Mutating a minibinder against shikimate kinase

The target was shikimate kinase from Planctomycetota.

Target sequence: MVITLIGYRGCGKTSVARLLAERLGWDWIDADVVIEQNAGQSIKEIFDTEGEPGFRQRERETIHQLLQQDQLILASGGGAILNEQTRTDMQASGPVVWLNAPAETLAERIEADALSQSQRPSLTGKSISAEVAEVLEQREPLYRETATVIIDAAASSPEQIARKIEQVITEQQQHKHSEQDKGNLS

Starting binder sequence: QYLDTSGLSPAARTKYINLLDFAMERYDRLVPEDGAKLSPEELYEQMFKIAKKYQQELLEIIKADQ

This is the structural model for those sequences.
């Protein structure tokens, strides 16, 4: 079983993945790390030589490979769910946990770091909040469709989020066990 | 520098949003959650290169749809 974390940037996927893996006694991985390992290049180099299409193809192949693992927490990139087959593979491999937060909350977290406060050029001439909102509006239906578990990431620490995920998944496994036992007896 | 997306076709909007999201992911990778940080000057230079490239590409998507 692979538990996949999905969500937009600023939602805390990497921190939550590490903490959840620790609680479960599982391994965790950031898909970006494996993308770089498989390519023998940094993601910056992949983009510079292959562009967005090349990166997305490598992301799809890498996530497909990782979803064959067992006892793994996978932190996926925010755009990984753009690929329909990837969404299907995630759902088939185990729980898909959406770390959900409002665009304003995500933008505030992005703006709070030193990179965003004084030196971040706008990509569109709009505010960071407006840029996040535009992307999230199109991504949210895909996150919602793909997710089997939705977690409010707006007001909770990564530790609290990891604890909540563990609780929800444990309850789902206990319920699934009980249904299988009842089905077998019937 | 304001990019007006109000008139984009659904296909062009998807291409625009995917590219915008990808550009924002590149910013994110300049400051990894638990990795070493670039100097303020290096961060500015890298962000400026990213912004210049993607602002132009996003504009081309809009122009091609018109």
């Amino acid at each position: 079983m692979v538990i996949t974390l999905i969500g937009y940037r600023g939602c805390g996927k990497t921190s939550v993945a590490r903490l959840l893996a620790e609680r479960l006694g599982w391994d965790w991985i950031d898909a970006d790390v494996v993308i770089e390992q498989n390519a023998g290049q940094s993601i910056k180099e992949i983009f510079d030589t292959e562009g967005e299409p090349g990166f997305r193809q490598r992301e799809r192949e890498t996530i497909h490979q990782l979803l064959q693992q067992d006892q793994l927490i996978l932190a996926s990139g925010g755009g990984a769910i753009l690929n329909e087959q990837t969404r299907t593979d995630m759902q088939a491999s185990g729980p898909v946990v959406w770390l959900n937060a409002p665009a304003e909350t995500l933008a505030e977290r992005i703006e709070a770091d030193a990179l965003s406060q004084s030196q971040r050029p706008s990509l569109t001439g709009k505010s960071i909040s407006a840029e996040v909102a535009e992307v999230l509006e199109q991504r949210e239906p895909l996150y919602r469709e793909t997710a089997t578990v939705i977690i409010d990431a707006a007001a909770s620490s990564p530790e609290q989020i990891a604890r909540k995920i563990e609780q929800v998944i444990t309850e789902q496994q206990q319920h699934k066990h009980s249904e299988q036992d009842k089905g077998n007896l019937s | 520098q304001y990019l007006d997306t109000s008139g984009l076709s659904p296909a062009a909007r998807t291409k625009y949003i995917n590219l915008l999201d990808f550009a924002m992911e590149r910013y994110d990778r300049l400051v990894p959650e638990d990795g070493a940080k670039l100097s303020p000057e290096e961060l500015y230079e890298q962000m400026f290169k990213i912004a210049k490239k993607y602002q132009q590409e996003l504009l081309e998507i809009i122009k091609a749809d018109q």

All structures and effects on binding described here were computed, and only experiments could confirm them.

The first mutant was Asn18Asp, in the binder's first helix, where Asn18 hydrogen-bonded to target Arg139. The mutation was predicted to be neutral, and the starting design remained the baseline. Aspartate formed a salt bridge with the same arginine, apparently exchanging one polar contact for another of similar value.

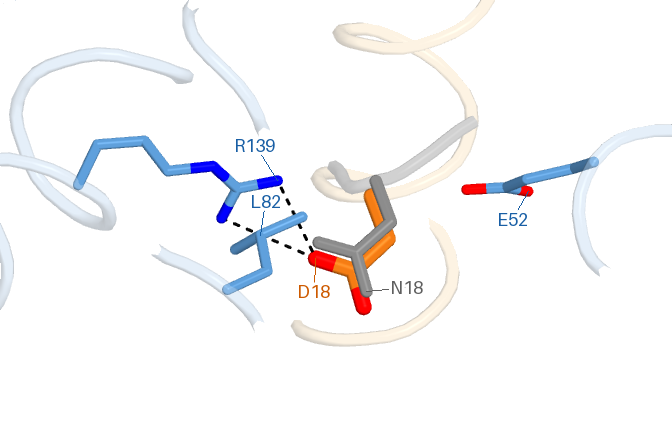
Asn18Asp is shown with target Glu52, Leu82 and Arg139, with the old side chain gray, the new one orange and target residues blue. These views use one predicted model apiece and draw its polar contacts as dashes; the text goes by what most predictions agree on, which may be fewer bonds.

Ala51Leu+Lys53Trp altered the second helix. Ala51 lay against target Pro121, while Lys53 had no lasting contact with the target. Predicted to be beneficial, this mutant became the baseline. Leu51 packed against target Leu123, Trp53 made no steady contact, and binder Tyr2 moved onto target residues 122 to 124. Better hydrophobic packing by leucine is a plausible explanation, although the mutations were not separated.

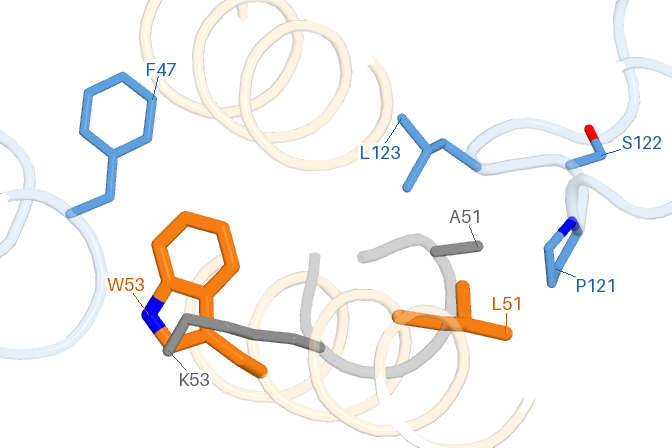
Ala51Leu+Lys53Trp is shown with target Phe47, Pro121, Ser122 and Leu123.

Ala23Ser+Glu25Gln followed in the first helix. Ala23 touched target Leu123, and Glu25 rested on target Phe47, close to the like charge of Asp32. The pair was predicted to be beneficial and was carried forward. Ser23 kept the Leu123 contact, while Gln25 packed against target Arg9 and Phe47. Removing a negative charge near Asp32 may have helped, but serine could also have contributed.

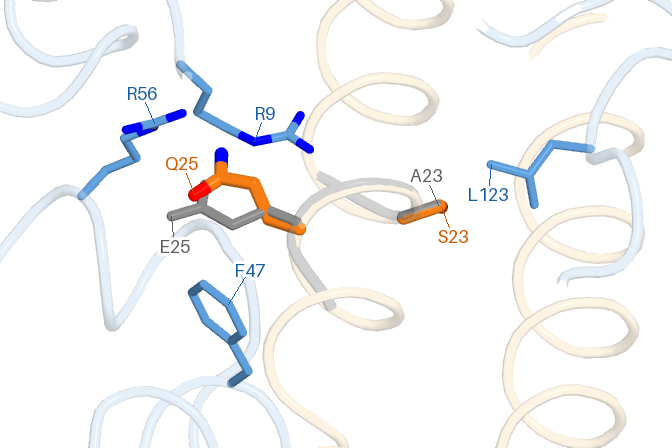
Ala23Ser+Glu25Gln is shown with target Arg9, Phe47, Arg56 and Leu123.

Asp21Ser replaced a first-helix residue that formed salt bridges with target Arg9 and Arg139, hydrogen-bonded to Tyr8 and touched Val135. The prediction was strongly deleterious. Serine retained the Val135 contact and a hydrogen bond to Arg139, but lost the salt bridges and the bond to Tyr8. This site between arginines probably needed a compact, negatively charged side chain.

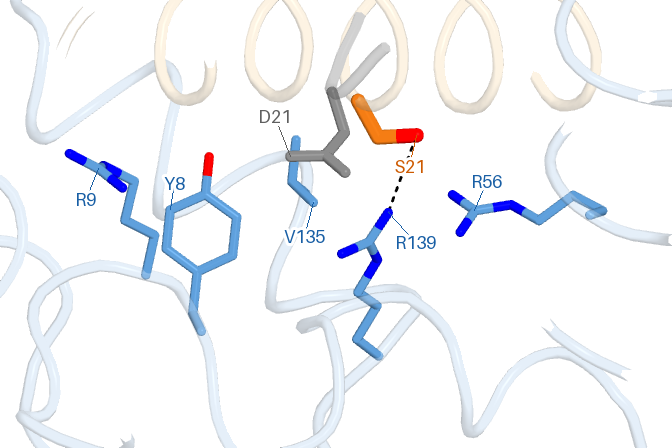
Asp21Ser is shown with target Tyr8, Arg9, Arg56, Val135 and Arg139.

In the second helix, Tyr54Asp removed an aromatic ring that lay against target Leu123. This mutation was predicted to be highly deleterious. Aspartate scarcely reached the leucine, and binder Tyr2 lost its contacts with target Leu123 and Thr124. A short, charged side chain was presumably a poor cover for this hydrophobic surface.

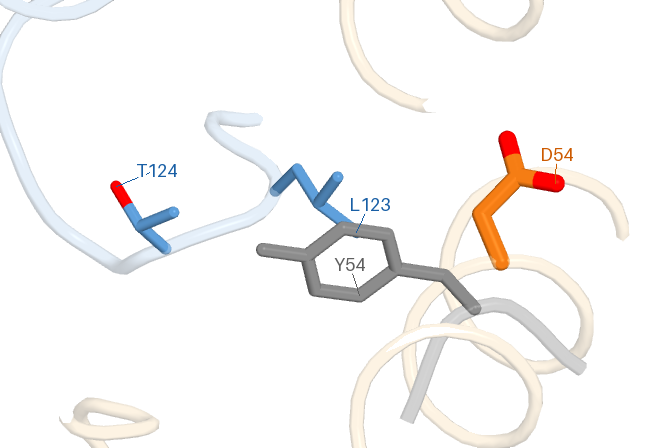
Tyr54Asp is shown with target Leu123 and Thr124.

Gln25Glu+Arg26Met changed neighboring binder residues that both touched target Phe47. Gln25 also contacted target Arg9, and Arg26 formed a salt bridge with Asp48. The combination was predicted to be deleterious. Glu25 paired with target Arg56, while Met26 packed against Lys44 and Phe47 but could not replace the bridge to Asp48. That loss, the return of a negative charge at position 25, or both may have outweighed the new pairing.

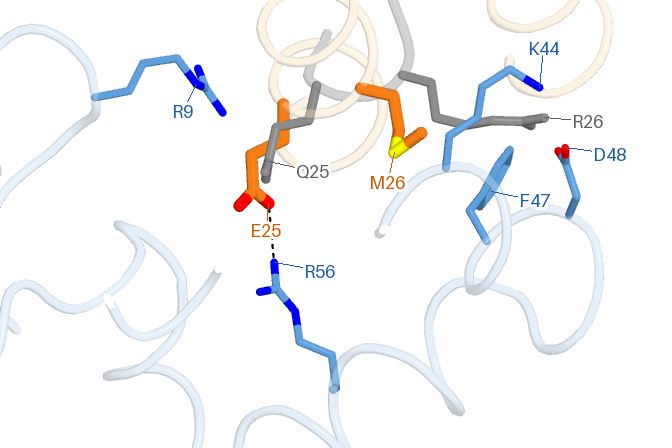
Gln25Glu+Arg26Met is shown with target Arg9, Lys44, Phe47, Asp48 and Arg56.

In Tyr27Arg+Val31Ala, the original tyrosine lay along target Arg120, Pro121 and Leu123 and hydrogen-bonded to the Pro121 backbone. Val31, in the following loop, touched target Leu115. A strongly deleterious effect was predicted. Arg27 kept the hydrogen bond and gained a salt bridge with target Glu131, but placed its positive charge near Arg120. Ala31 still touched Leu115. Repulsion and loss of the ring were likely costs, though the smaller alanine may have shared the blame.

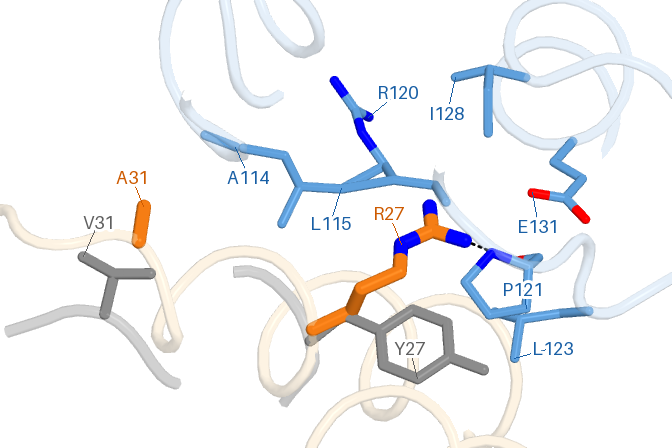
Tyr27Arg+Val31Ala is shown with target Leu115, Arg120, Pro121, Leu123 and Glu131.

Asp28Glu lengthened a first-helix side chain that formed salt bridges with target Arg9 and Arg120. It was predicted to be beneficial and gave a new baseline. Glutamate gave up the Arg120 bridge but kept the one to Arg9, and packed against target Arg9, Ile110 and Gln117. Binder Thr14 also gained a hydrogen bond to target Gln138. The extra methylene seemed to extend the packing while preserving a useful charge.

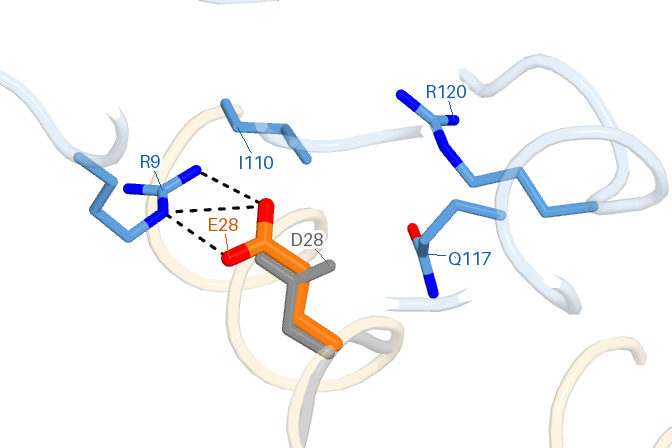
Asp28Glu is shown with target Arg9, Ile110, Gln117 and Arg120.

Thr5Val+Phe48Gln altered the binder's N-terminal loop and second helix, at positions that had no steady target contact in the baseline. The predicted effect was neutral, and neither mutation was kept. Val5 still made no lasting contact and Gln48 only grazed target Pro121, consistent with peripheral roles.

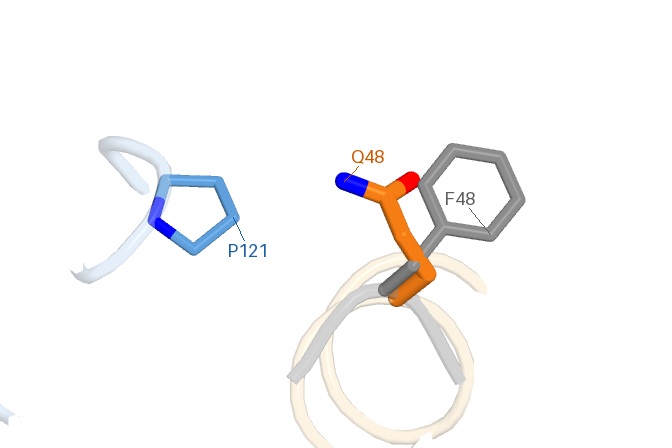
Phe48Gln is shown with target Pro121.

Phe22Leu+Glu28Lys combined two first-helix mutations. Phe22 packed against target Phe47, Gly51 and Glu52, while Glu28 paired with Arg9 and touched Ile110 and Gln117. This mutant was predicted to be severely deleterious. The binder adopted a different pose in which neither new residue held a steady contact. Charge reversal beside target Arg9 and loss of aromatic packing could each have disfavored the original arrangement.

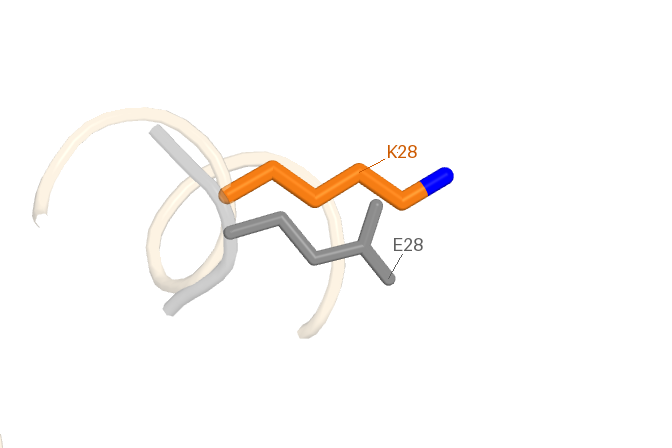
Glu28Lys is shown with the old binder laid onto the new pose and no target residue near enough to draw.

In the same helix, Leu20Gln+Arg26Thr replaced a leucine nestled among target Leu123, Thr124, Glu131 and Val135, and the arginine that contacted Phe47 and Asp48. The mutations were predicted to be strongly deleterious together. The pose shifted, with Gln20 hydrogen-bonding to the target Glu131 backbone and Thr26 touching Lys44. These contacts probably could not compensate for the lost hydrophobic packing and salt bridge.

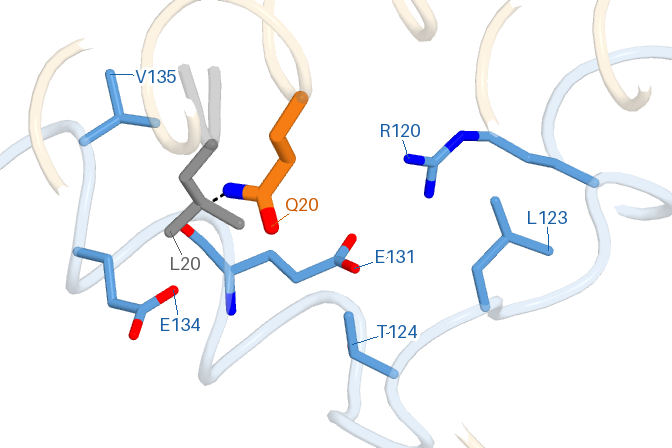
Leu20Gln is shown with target Leu123, Thr124, Glu131, Glu134 and Val135.

Ile17Asn+Leu51Val changed a residue in each binder helix. Ile17 lay against target Glu134, Val135 and Gln138, and Leu51 against Leu123. The outcome was predicted to be highly deleterious. Asn17 retained only the Gln138 contact, while Val51 touched Pro121 instead of Leu123, as alanine had. Both sites may have favored larger hydrophobic side chains, but their contributions could not be separated.

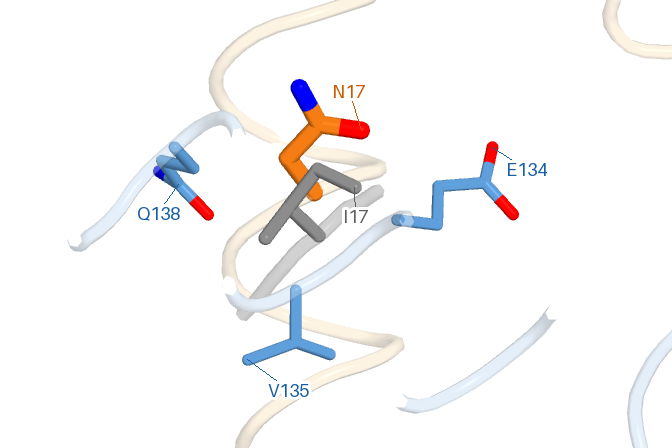
Ile17Asn is shown with target Glu134, Val135 and Gln138.

Asn18Gln+Val31Leu enlarged two binder residues. Asn18 by now only brushed target Glu52, Leu82 and Arg139, and Val31 barely reached Ser116. The pair was predicted to be deleterious. Both replacements remained marginal, while binder Met24 lost contact with target Val132, and binder Leu43 with target Ser116. The contacts offered no clear explanation.

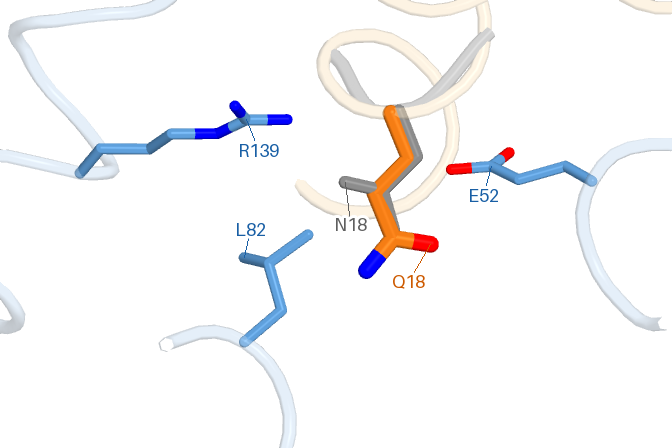
Asn18Gln is shown with target Glu52, Leu82 and Arg139.

Asp21Tyr+Tyr27Asn exchanged the aspartate held by target Tyr8, Arg9 and Arg139 and the tyrosine lying along target Arg120, Pro121 and Leu123. The predicted effect was severely deleterious. No reliable binding arrangement emerged, so new contacts could not be assigned. As with the earlier substitutions at these positions, loss of the charge at 21 and the ring at 27 were plausible causes.

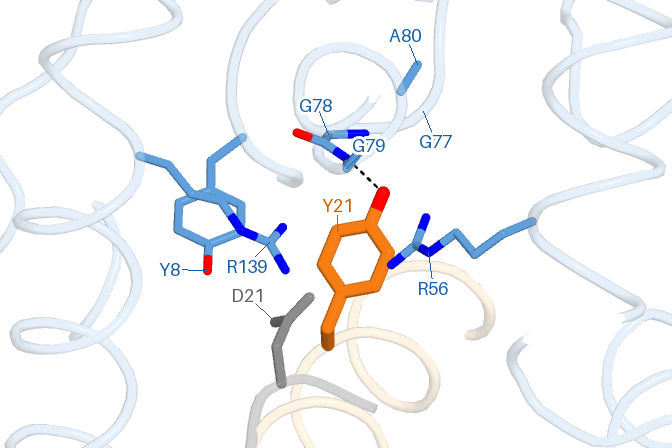
Asp21Tyr is shown with target Tyr8, Arg56, residues 77 to 80 and Arg139.

Tyr2Asp+Tyr16Leu removed two binder tyrosines. Tyr2, in the N-terminal loop, covered target Leu123, Thr124 and Gly125, while Tyr16, in the first helix, packed against and hydrogen-bonded to Glu134. This mutant was predicted to be deleterious. Neither replacement maintained a target contact, suggesting that at least one tyrosine had been useful.

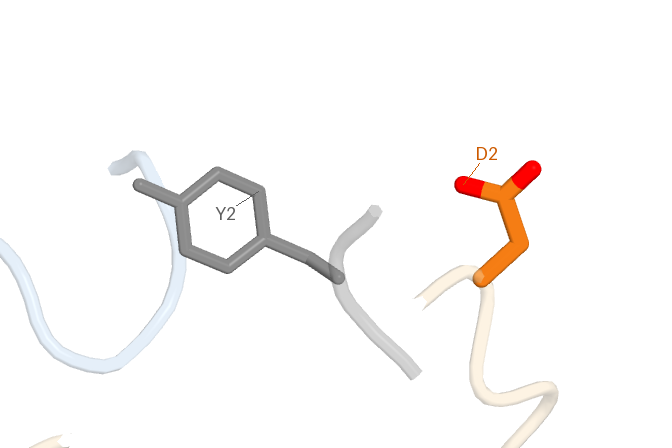
Tyr2Asp is shown with the old binder laid onto the new pose and no target residue near enough to draw.

Phe48Gln was also tested alone, replacing a second-helix residue with no persistent target contact. It was predicted to be neutral, leaving the baseline unchanged. Glutamine again only grazed target Pro121. The result suggested that the earlier neutral pair had not concealed opposing effects of positions 5 and 48.

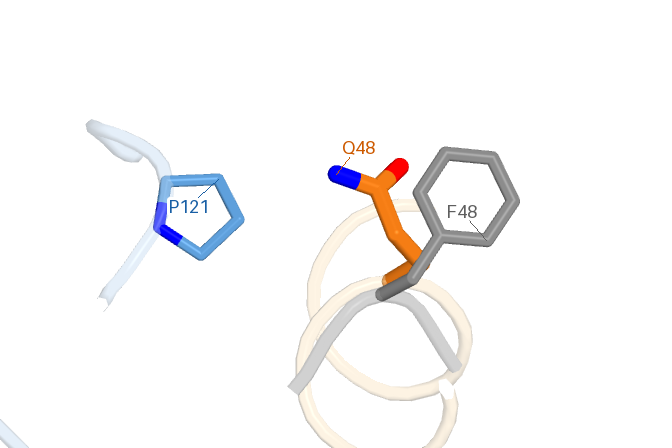
Phe48Gln is shown beside target Pro121.

The best design was therefore Ala23Ser+Glu25Gln+Asp28Glu+Ala51Leu+Lys53Trp. It was predicted to be a large improvement on the start, with a confidently modelled interface.

Final binder sequence: QYLDTSGLSPAARTKYINLLDFSMQRYERLVPEDGAKLSPEELYEQMFKILKWYQQELLEIIKADQ

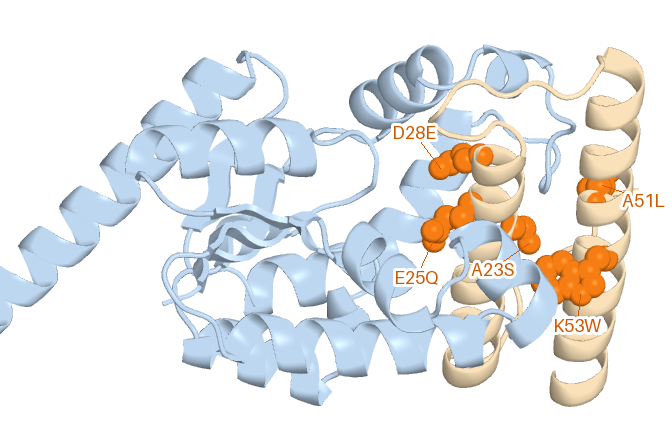
The final complex is shown with the target pale blue, the binder pale orange and side chains that differ from the start as orange spheres.

The predictions favored a binder whose first helix matched the target's charges. The clearest single-mutation evidence supported aspartate at binder position 21, between target Arg9 and Arg139, and glutamate at 28, reaching Arg9 and Ile110. Paired mutations also supported Arg26 opposite target Asp48 and an uncharged Gln25 near target Asp32.

The predictions also favored large hydrophobic or aromatic side chains around target Leu123. Binder Tyr54 had direct support, while Tyr2, Leu20, Tyr27 and Leu51 were supported only in combinations. The same caution applied to binder Tyr16 and Ile17 beside target Glu134, and to binder Phe22 against target Phe47. Position 48 tolerated glutamine.

The changes to avoid, on these predictions, were removing the acid at binder position 21, putting positive charges at 27 or 28 near target arginines, and making the hydrophobic contacts smaller or more polar. A new salt bridge alone did not ensure a predicted gain.